# Editing a Nanobody Against an Archaeal Methylmalonyl-CoA Epimerase

The target was a methylmalonyl-CoA epimerase from a Euryarchaeota archaeon, possibly a single domain of the protein. The site examined spanned helices, strands and loops, and mixed charged with nonpolar side chains.

Target sequence: MIGPAHHVGIAVKRLEDGVVPYRALGFEPASMEDIPSEGVRAAFLLAGGVQIELLESLRPDGVIARFIERRGEGLHHLAFATDDIRTAMTRLQTGGLELVDTEPRRGAHGRLVAFVHPRTAHGVLIELVQESALSRKPATQRD

Starting nanobody (VHH): QVQLQESGGGLVQAGGSLRLSCAASGNFRRIFAMGWYRQAPGKEREFVAAIDLFDDSDYADSVKGRFTISRDNAKNTVYLQMNSLKPEDTAVYYCASFNYDYWGQGTQVTVSS

Here is the predicted structure of the unmutated complex.
């Protein structure tokens, strides 16, 4: 139902500094890019089946800058894959987690996402990601 | 592509209240915060209020205690409840995603004395 881990979004003041610990862990950025439509610069690093997404705000009033101002650099959100986002949302809500969304948000290419509020997740914003309807079987991964 | 649709502007007497709404649609997976700016004639656009997915909210000093920003998770909608309105609050109010480049068209709020 839920899994594997999908990606980790990490807020940093500067990408050049933010990548250093991950390089020391043995992960090189696949790319670094400005994404003005998202208000960020991003570095994407592959850690096996999990993408690490470092995010630097392009503007002092941006989302990442505001997050850092209130909460410091670090984990912004943790994402998990699911084959059935609506069932996953119901299960989590029944288990006492507070959802930010009552309906999935639409992403590009048929992707659906939903967020669990950090209040019931020890301060972590959790994202559920349902990839497109094409078969994805996390339990059959060999790598 | 995100679209932001504002509503709720209008003419109100000083001391009155209005509630603005901003509905988000489209590909907004990365919109982690939304809020409001305003622009009075002859002035630069200024920040009013913002709320993020952590329910952290920020307000301009000029509106603290009078304005309240909130989210309706079911409708992907952000609201600005404006109480104790003053003529100085007269402006075009813009909804914005703080990931940015998504802005609404603006809604006029006019506070008469």
């Amino acid at each position: 139902m839920i899994g594997p881990a999908h990606h980790v979004g990490i807020a940093v003041k500067r990408l050049e500094d933010g990548v250093v610990p991950y390089r020391a862990l043995g992960f090189e950025p696949a790319s670094m890019e400005d994404i003005p439509s998202e208000g960020v610069r991003a570095a994407f690093l592959l850690a096996g089946g999990v993408q690490i997404e470092l995010l630097e705000s392009l503007r002092p009033d941006g989302v990442i800058a505001r997050f850092i101002e209130r909460r410091g650099e670090g984990l912004h959100h943790l994402a998990f894959a699911t084959d059935d986002i609506r069932t996953a949302m119901t299960r989590l809500q029944t288990g006492g987690l507070e959802l930010v969304d009552t309906e999935p948000r639409r992403g590009a290419h048929g992707r659906l996402v939903a967020f669990v509020h950090p209040r019931t997740a020890h301060g972590v914003l959790i994202e559920l990601v349902q990839e497109s309807a094409l078969s994805r079987k996390p339990a059959t991964q060999r790598d | 592509q995100v679209q932001l649709q504002e509503s709720g502007g209008g003419l109100v007497q000083a001391g009155g209240s209005l509630r603005l709404s901003c509905a988000a649609s489209g590909n907004f997976r990365r919109i982690f915060a939304m809020g409001w700016y305003r622009q009075a004639p002859g002035k630069e656009r200024e920040f009013v209020a913002a709320i993020d997915l952590f329910d952290d909210s920020d307000y301009a000093d000029s509106v603290k205690g009078r304005f309240t920003i909130s989210r309706d998770n079911a409708k992907n909608t952000v609201y600005l409840q404006m109480n104790s309105l003053k003529p100085e609050d007269t402006a075009v109010y813009y909804c914005a995603s703080f990931n940015y480049d998504y802005w609404g068209q603006g809604t006029q709020v006019t506070v008469s004395s």

All structures and outcomes were computed, with each predicted complex scored at its interface, and none was measured. Each step edited the incumbent, the best design so far, and was compared with it. Residues are numbered sequentially along each chain, not by an antibody convention.

## Step 1. Asp55→Asn

Asp55→Asn, in CDR2, scored below the starting design. The edit removed a negative charge while keeping the side chain's size. Neither design was placed reliably on the target, so contacts could not explain the difference.

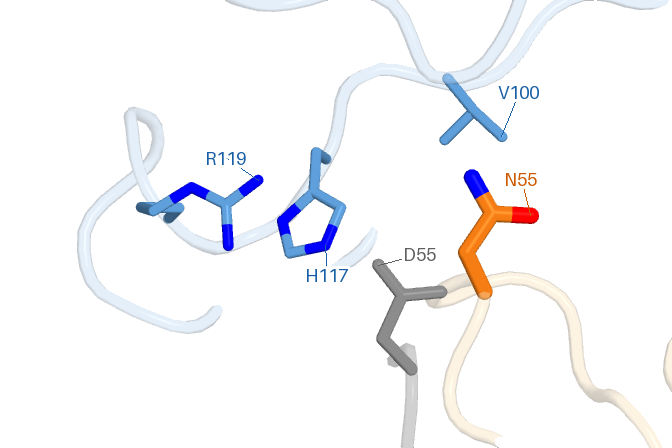
Asp55→Asn near target Val100, His117 and Arg119, with the old side chain gray, the new one orange and target residues blue. Throughout, dashed lines are the polar contacts of just the one model drawn; a bond that most other predictions lack is treated as absent in the text.

## Step 2. Phe32→His, Leu53→Gln and Tyr102→Arg

Phe32→His in CDR1, Leu53→Gln in CDR2 and Tyr102→Arg in CDR3 together gave a predicted loss. All three made the loops more polar, but the binding orientation remained uncertain and no single edit could be blamed.

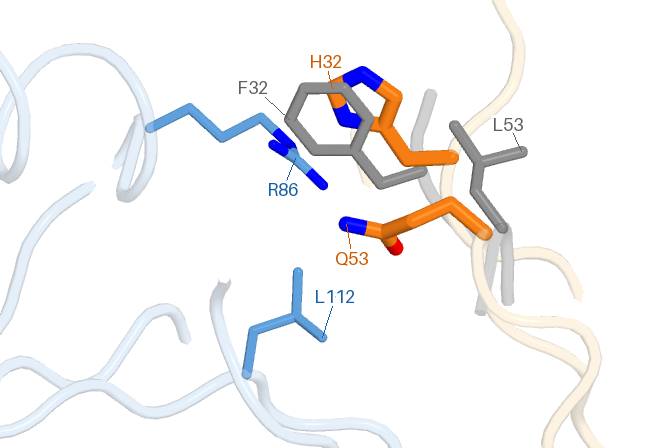
Leu53→Gln and Phe32→His with target Arg86 and Leu112, the old binder overlaid on the new pose.

## Step 3. Asp58→Phe

Asp58→Phe, in CDR2, was predicted to bind better and became the incumbent. The nanobody now had a defined position, with Phe58 against the target's helical Arg66, Glu69 and Arg70. These charged side chains have long hydrocarbon stems, which probably suited a flat ring better than a short carboxylate.

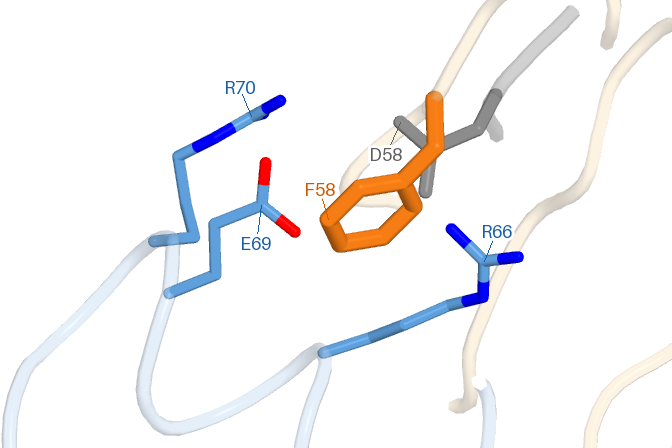
Asp58→Phe beside target Arg66, Glu69 and Arg70.

## Step 4. Arg30→Ser

With Arg30→Ser in CDR1, the modelled interface deteriorated. Arg30 had formed salt bridges with target Glu38, Glu53 and Glu127, hydrogen-bonded to His7, His77 and the backbone of Arg105 and Arg106, and rested on Val113 and Phe115. Serine only grazed Arg105, and binder Ile31 left target Val63. The edit apparently gave up a network without supplying a replacement.

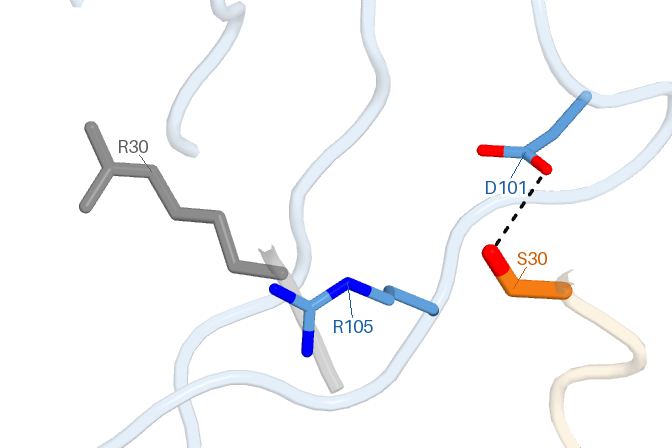
Arg30→Ser with target Asp101 and Arg105, the old binder overlaid on the new pose.

## Step 5. Phe54→Asp

Phe54→Asp, in CDR2, produced a large predicted loss. Phe54 had nestled among target Phe67, Arg71, His76, Pro118 and Leu125, whereas the variant could not be placed reliably. Aspartate is costly to strip of water and probably could not fill this largely nonpolar pocket.

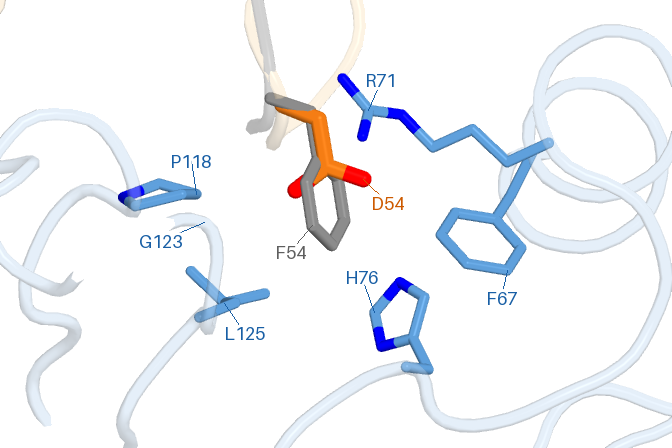
Phe54→Asp overlaid on the earlier pose, with target Phe67, Arg71, His76, Pro118, Gly123 and Leu125.

## Step 6. Ala33→Ile, Leu53→Ile and Tyr100→Pro

Ala33→Ile in CDR1, Leu53→Ile in CDR2 and Tyr100→Pro in CDR3 were jointly superior by the score, and all were carried forward. Where alanine had brushed target Val63, Ile33 packed against both Val63 and Arg66. Ile53 kept leucine's contacts with Phe115 and Leu125 and added Val100, while Pro100 only skimmed Ser37, on which tyrosine had rested.

Binder Phe32 also gained contact with target Val63 and Phe115, although Arg30 lost its Glu53 salt bridge and some packing. Fuller nonpolar contact may explain the gain, but no edit was isolated.

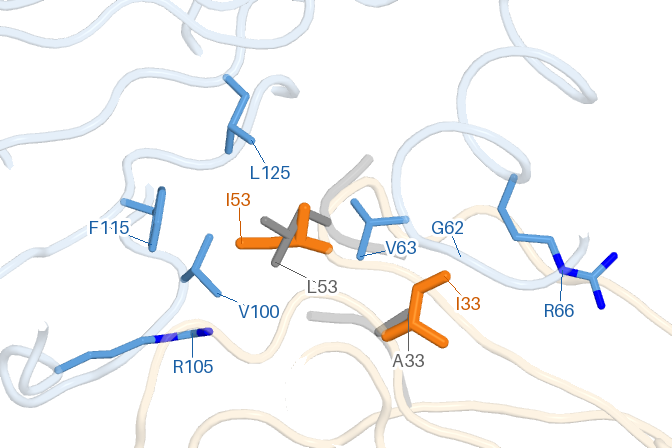
Leu53→Ile and Ala33→Ile among target residues including Val63, Arg66, Val100, Phe115 and Leu125.

## Step 7. Asn99→Asp

Asn99→Asp, in CDR3, improved the modelled interface and was retained. Asparagine had lain against target Glu38. Aspartate kept that contact, reached Gly39 and Val63, hydrogen-bonded to the Val63 backbone and formed a salt bridge with Arg59. Because the two side chains are similar in shape, the added charge was the likely cause. Binder Phe98 also settled against target Arg59, and binder Asp55 against His117.

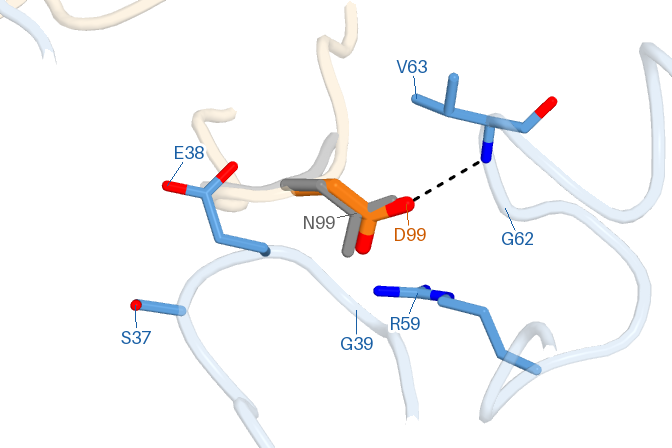
Asn99→Asp among target residues including Glu38, Gly39, Arg59 and Val63.

## Step 8. Asn27→Asp, Ile53→Leu and Phe54→Asp

Asn27→Asp in CDR1, with Ile53→Leu and Phe54→Asp in CDR2, scored far below the incumbent. No dependable pose remained. Asn27 had only grazed target Arg106, and leucine at 53 had been compatible with a defined pose earlier. Removing the Phe54 ring from its pocket, already damaging alone in step 5, was the most plausible cause.

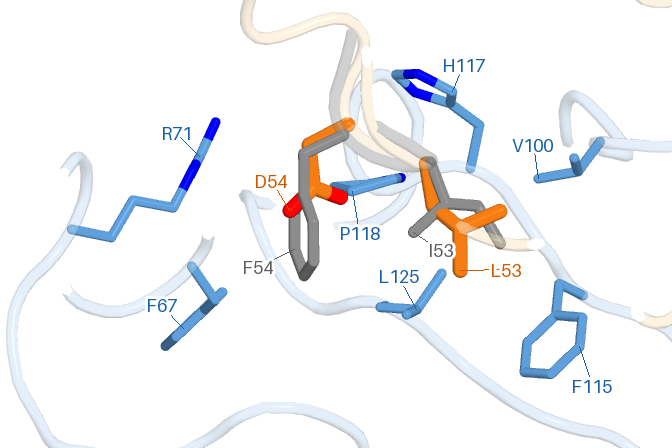
Phe54→Asp and Ile53→Leu overlaid on the earlier pose, with target residues including Phe67, Val100, Phe115 and Leu125.

## Step 9. Phe28→Tyr, Asp56→Thr and Phe58→Gly

Phe28→Tyr in CDR1, with Asp56→Thr and Phe58→Gly in CDR2, was predicted to bind much worse, and the placement became uncertain. Phe28 had contacted target Arg105 and paired its backbone with that of Arg106. Asp56 had lain against Arg70 and formed a salt bridge with Arg71, and Phe58 had covered the same helix. Losing both charge and ring probably weakened the hold there, though the edits could not be separated.

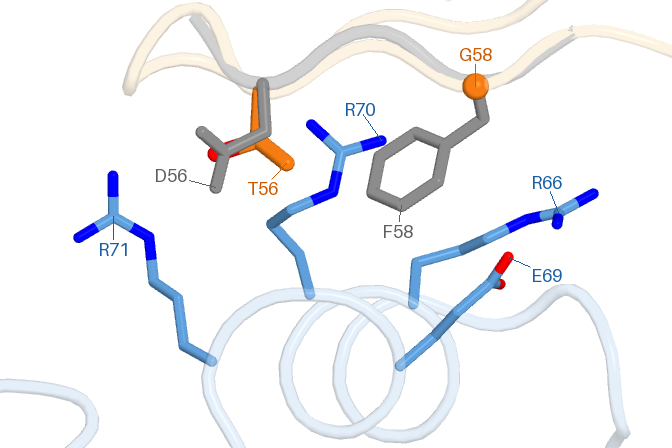
Phe58→Gly and Asp56→Thr overlaid on the earlier pose, with target Arg66, Glu69, Arg70 and Arg71.

## Step 10. Ser57→Thr

Ser57→Thr, in CDR2, left the score essentially unchanged and was not adopted. Both residues hydrogen-bonded to target Arg70 through their backbone, which may explain why an extra methyl group mattered little. Binder Arg29 lost its salt bridge with target Glu38 at no evident net cost.

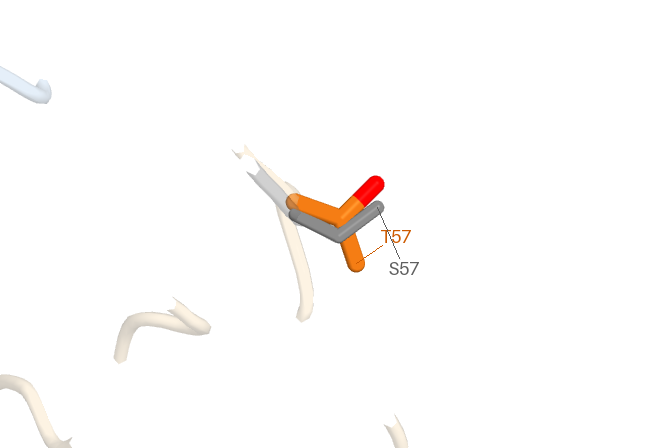
Ser57→Thr, with no target residue near enough to be drawn.

## Step 11. Asp55→Met

Asp55→Met, in CDR2, was markedly inferior by the score. Asp55 had packed against and hydrogen-bonded to target His117 and formed a salt bridge with Arg119, while methionine made no persistent contact. Binder Asn73 traded target Val100 for a hydrogen bond to His117, Ile53 left Phe115, and Phe28 lost its backbone pairing. Taken with step 1, this suggested that the negative charge mattered beside this loop.

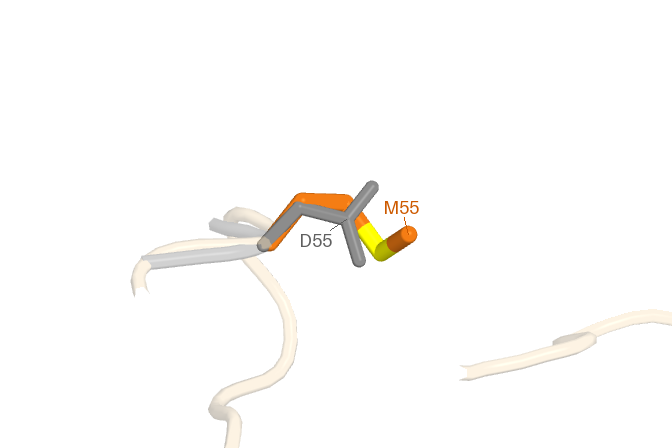
Asp55→Met, the old binder overlaid on the new pose, with no target residue near enough to be drawn.

## Step 12. Phe54→Trp

Phe54→Trp, in CDR2, scored below the incumbent. Tryptophan kept all of phenylalanine's pocket partners and added a hydrogen bond to the backbone of target Gly123. However, binder Arg30 and Ile53 both left target Phe115, with Ile53 gaining Pro118, and Phe28 lost its pairing with Arg106. The larger ring seemed to fit only by displacing contacts elsewhere.

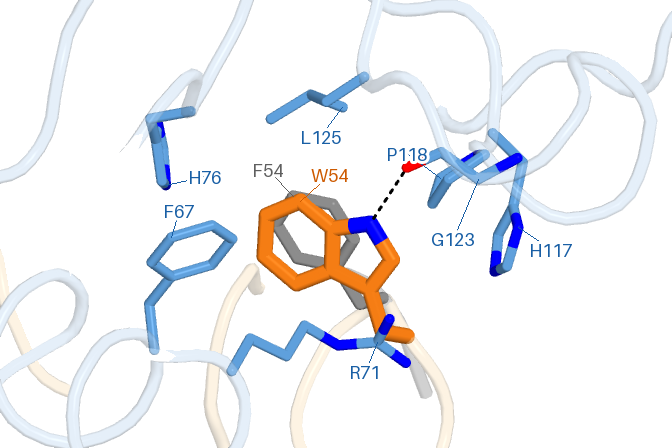
Phe54→Trp among target residues including Phe67, His76, Pro118, Gly123 and Leu125.

## Step 13. Arg30→Thr

Arg30→Thr, in CDR1, brought a predicted gain and gave a new incumbent. Arginine's salt bridges with target Glu38 and Glu127 disappeared, as did its contacts with Arg106 and Val113. Threonine instead hydrogen-bonded to target Asp101 and packed against it and Phe115. Serine also has a hydroxyl but had not made these contacts, so threonine's methyl group may have helped seat it. The edits adopted since step 4 could also account for the difference.

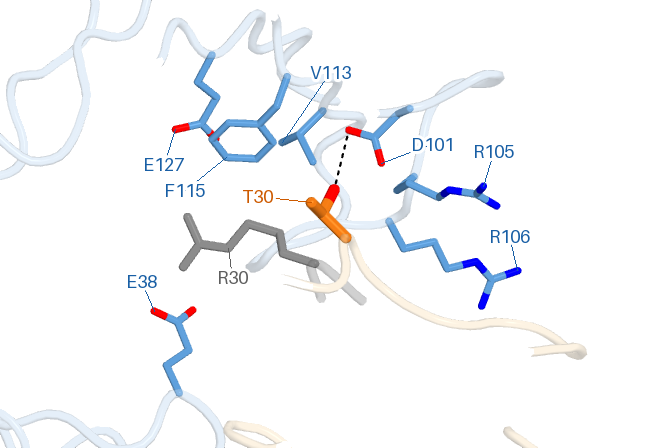
Arg30→Thr among target residues including Glu38, Asp101, Phe115 and Glu127.

## Step 14. Asn27→Lys, Thr30→Leu and Ile53→Phe

With Asn27→Lys and Thr30→Leu in CDR1 and Ile53→Phe in CDR2, the modelled interface deteriorated sharply. Lys27 lost asparagine's faint contact with target Arg106, while Phe53 preserved isoleucine's partners. Leu30 could not hydrogen-bond to target Asp101 and merely brushed Arg105 and Phe115, and binder Arg29 lost its salt bridge with Glu38. Position 30 was a plausible contributor, but was not isolated.

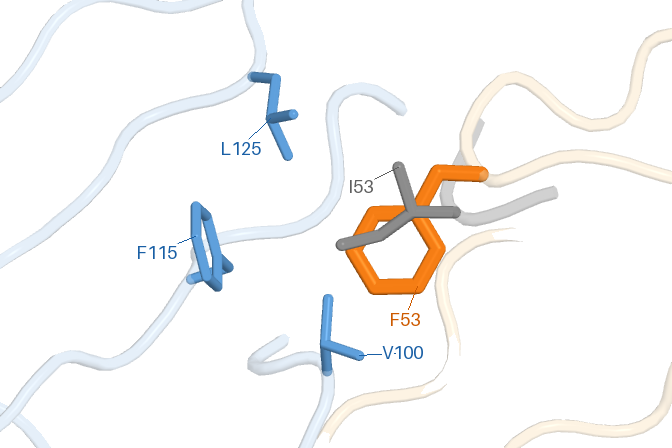
Ile53→Phe beside target Val100, Phe115 and Leu125.

## Step 15. Thr30→Ile, Phe32→Leu and Phe58→Tyr

Thr30→Ile and Phe32→Leu in CDR1, with Phe58→Tyr in CDR2, gave a large predicted loss. Ile30 exchanged target Asp101 and Phe115 for Arg105, and Leu32 kept Val63 and Phe115 but no longer reached His76. Tyr58 retained the helix contacts and added a hydrogen bond to the Arg66 backbone, while binder Ile31 gained target Val100. The CDR1 losses may have outweighed these additions, though individual effects were unresolved.

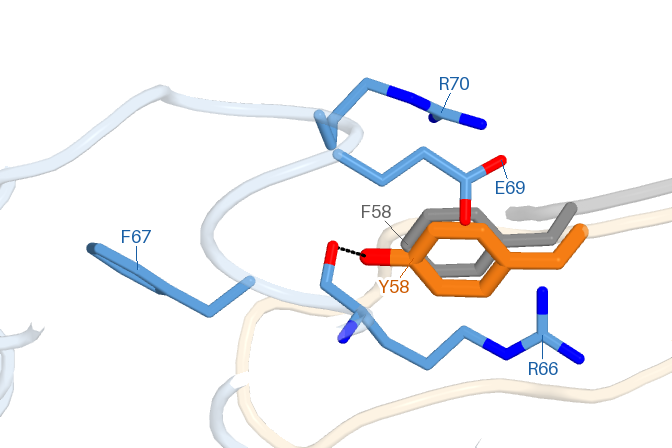
Phe58→Tyr beside target Arg66, Phe67, Glu69 and Arg70.

## Step 16. Phe98→Gly

Phe98→Gly, in CDR3, was predicted to bind far worse. The ring had rested on target Arg59, and glycine made no lasting contact. Binder Thr30 also lost its hold on target Asp101 and Phe115, and Ile53 its backbone hydrogen bond to His117. Such distant changes suggested that Phe98 helped support the loops as well as touching the target.

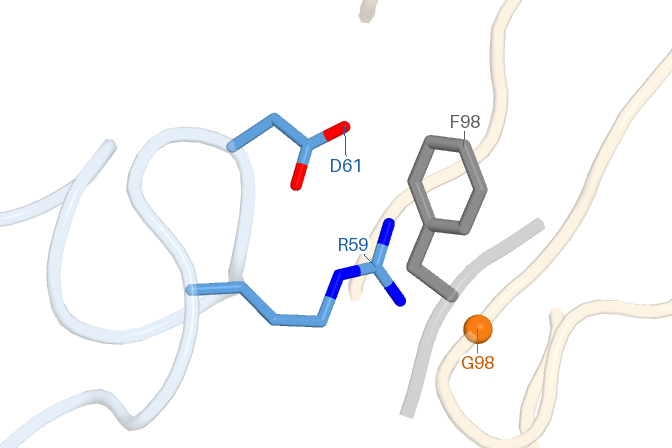
Phe98→Gly near target Arg59 and Asp61.

## Step 17. Pro100→Asn

Pro100→Asn, in CDR3, was inferior by the score. Proline had only skimmed target Ser37, and asparagine made no stable contact. Yet binder Phe98 left target Arg59, and Asp99 left Glu38 and Gly39. Proline's restricted backbone probably helped hold these neighbors in place.

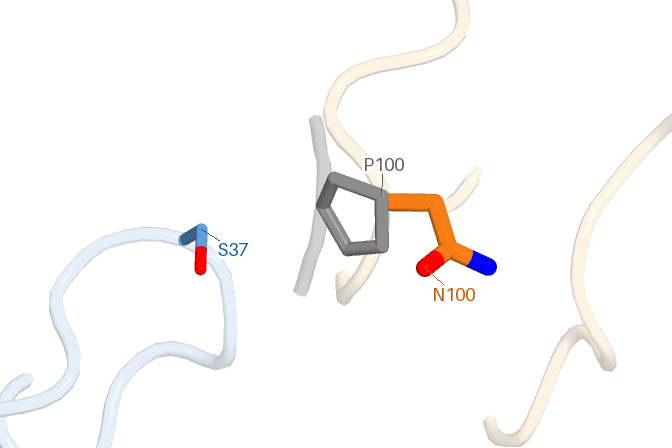
Pro100→Asn near target Ser37.

## The resulting design

The best design was that of step 13, carrying Arg30→Thr, Ala33→Ile, Leu53→Ile, Asp58→Phe, Asn99→Asp and Tyr100→Pro. It scored far above the start, and its interface was predicted with confidence.

Final sequence: QVQLQESGGGLVQAGGSLRLSCAASGNFRTIFIMGWYRQAPGKEREFVAAIDIFDDSFYADSVKGRFTISRDNAKNTVYLQMNSLKPEDTAVYYCASFDPDYWGQGTQVTVSS

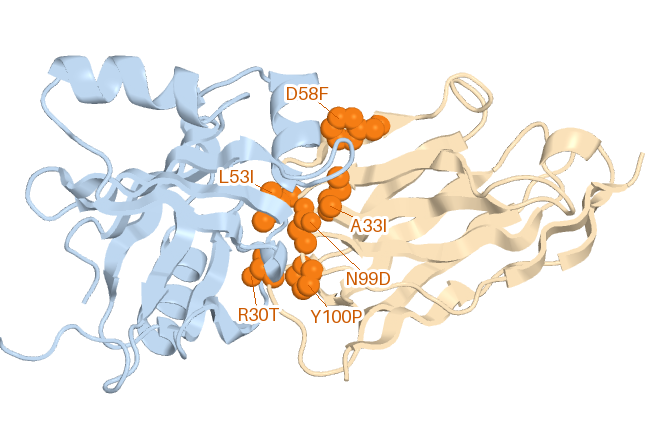
The final complex, with the target pale blue, the binder pale orange and side chains that differ from the start as orange spheres.

## What the predictions favor

The predictions favored a CDR2 that combined rings with acids: Phe54 in the pocket around target Phe67, Pro118 and Leu125, Phe58 along the Arg66 to Arg70 helix, and Asp55 and Asp56 facing Arg119 and Arg71. Beside these, nonpolar binder residues Phe32, Ile33 and Ile53 covered target Val63, Val100 and Phe115, although they were only ever edited in combination. Position 30 did best with threonine, which offered a hydroxyl to target Asp101 and packed on Phe115.

In CDR3, the models favored a ring at 98, an acid at 99 and proline over asparagine at 100. In the final model, the salt bridge to target Arg59 came from the binder's own Asp101, while Asp99 kept its hydrogen bond to the Val63 backbone.

The predictions argued against an acid or a larger ring at 54, a neutral residue at 55 and glycine at 98. Leucine and isoleucine at 30 and the removal of Phe58 were also suspect, though seen only alongside other edits. A new hydrogen bond did not ensure a predicted gain when established contacts were lost elsewhere.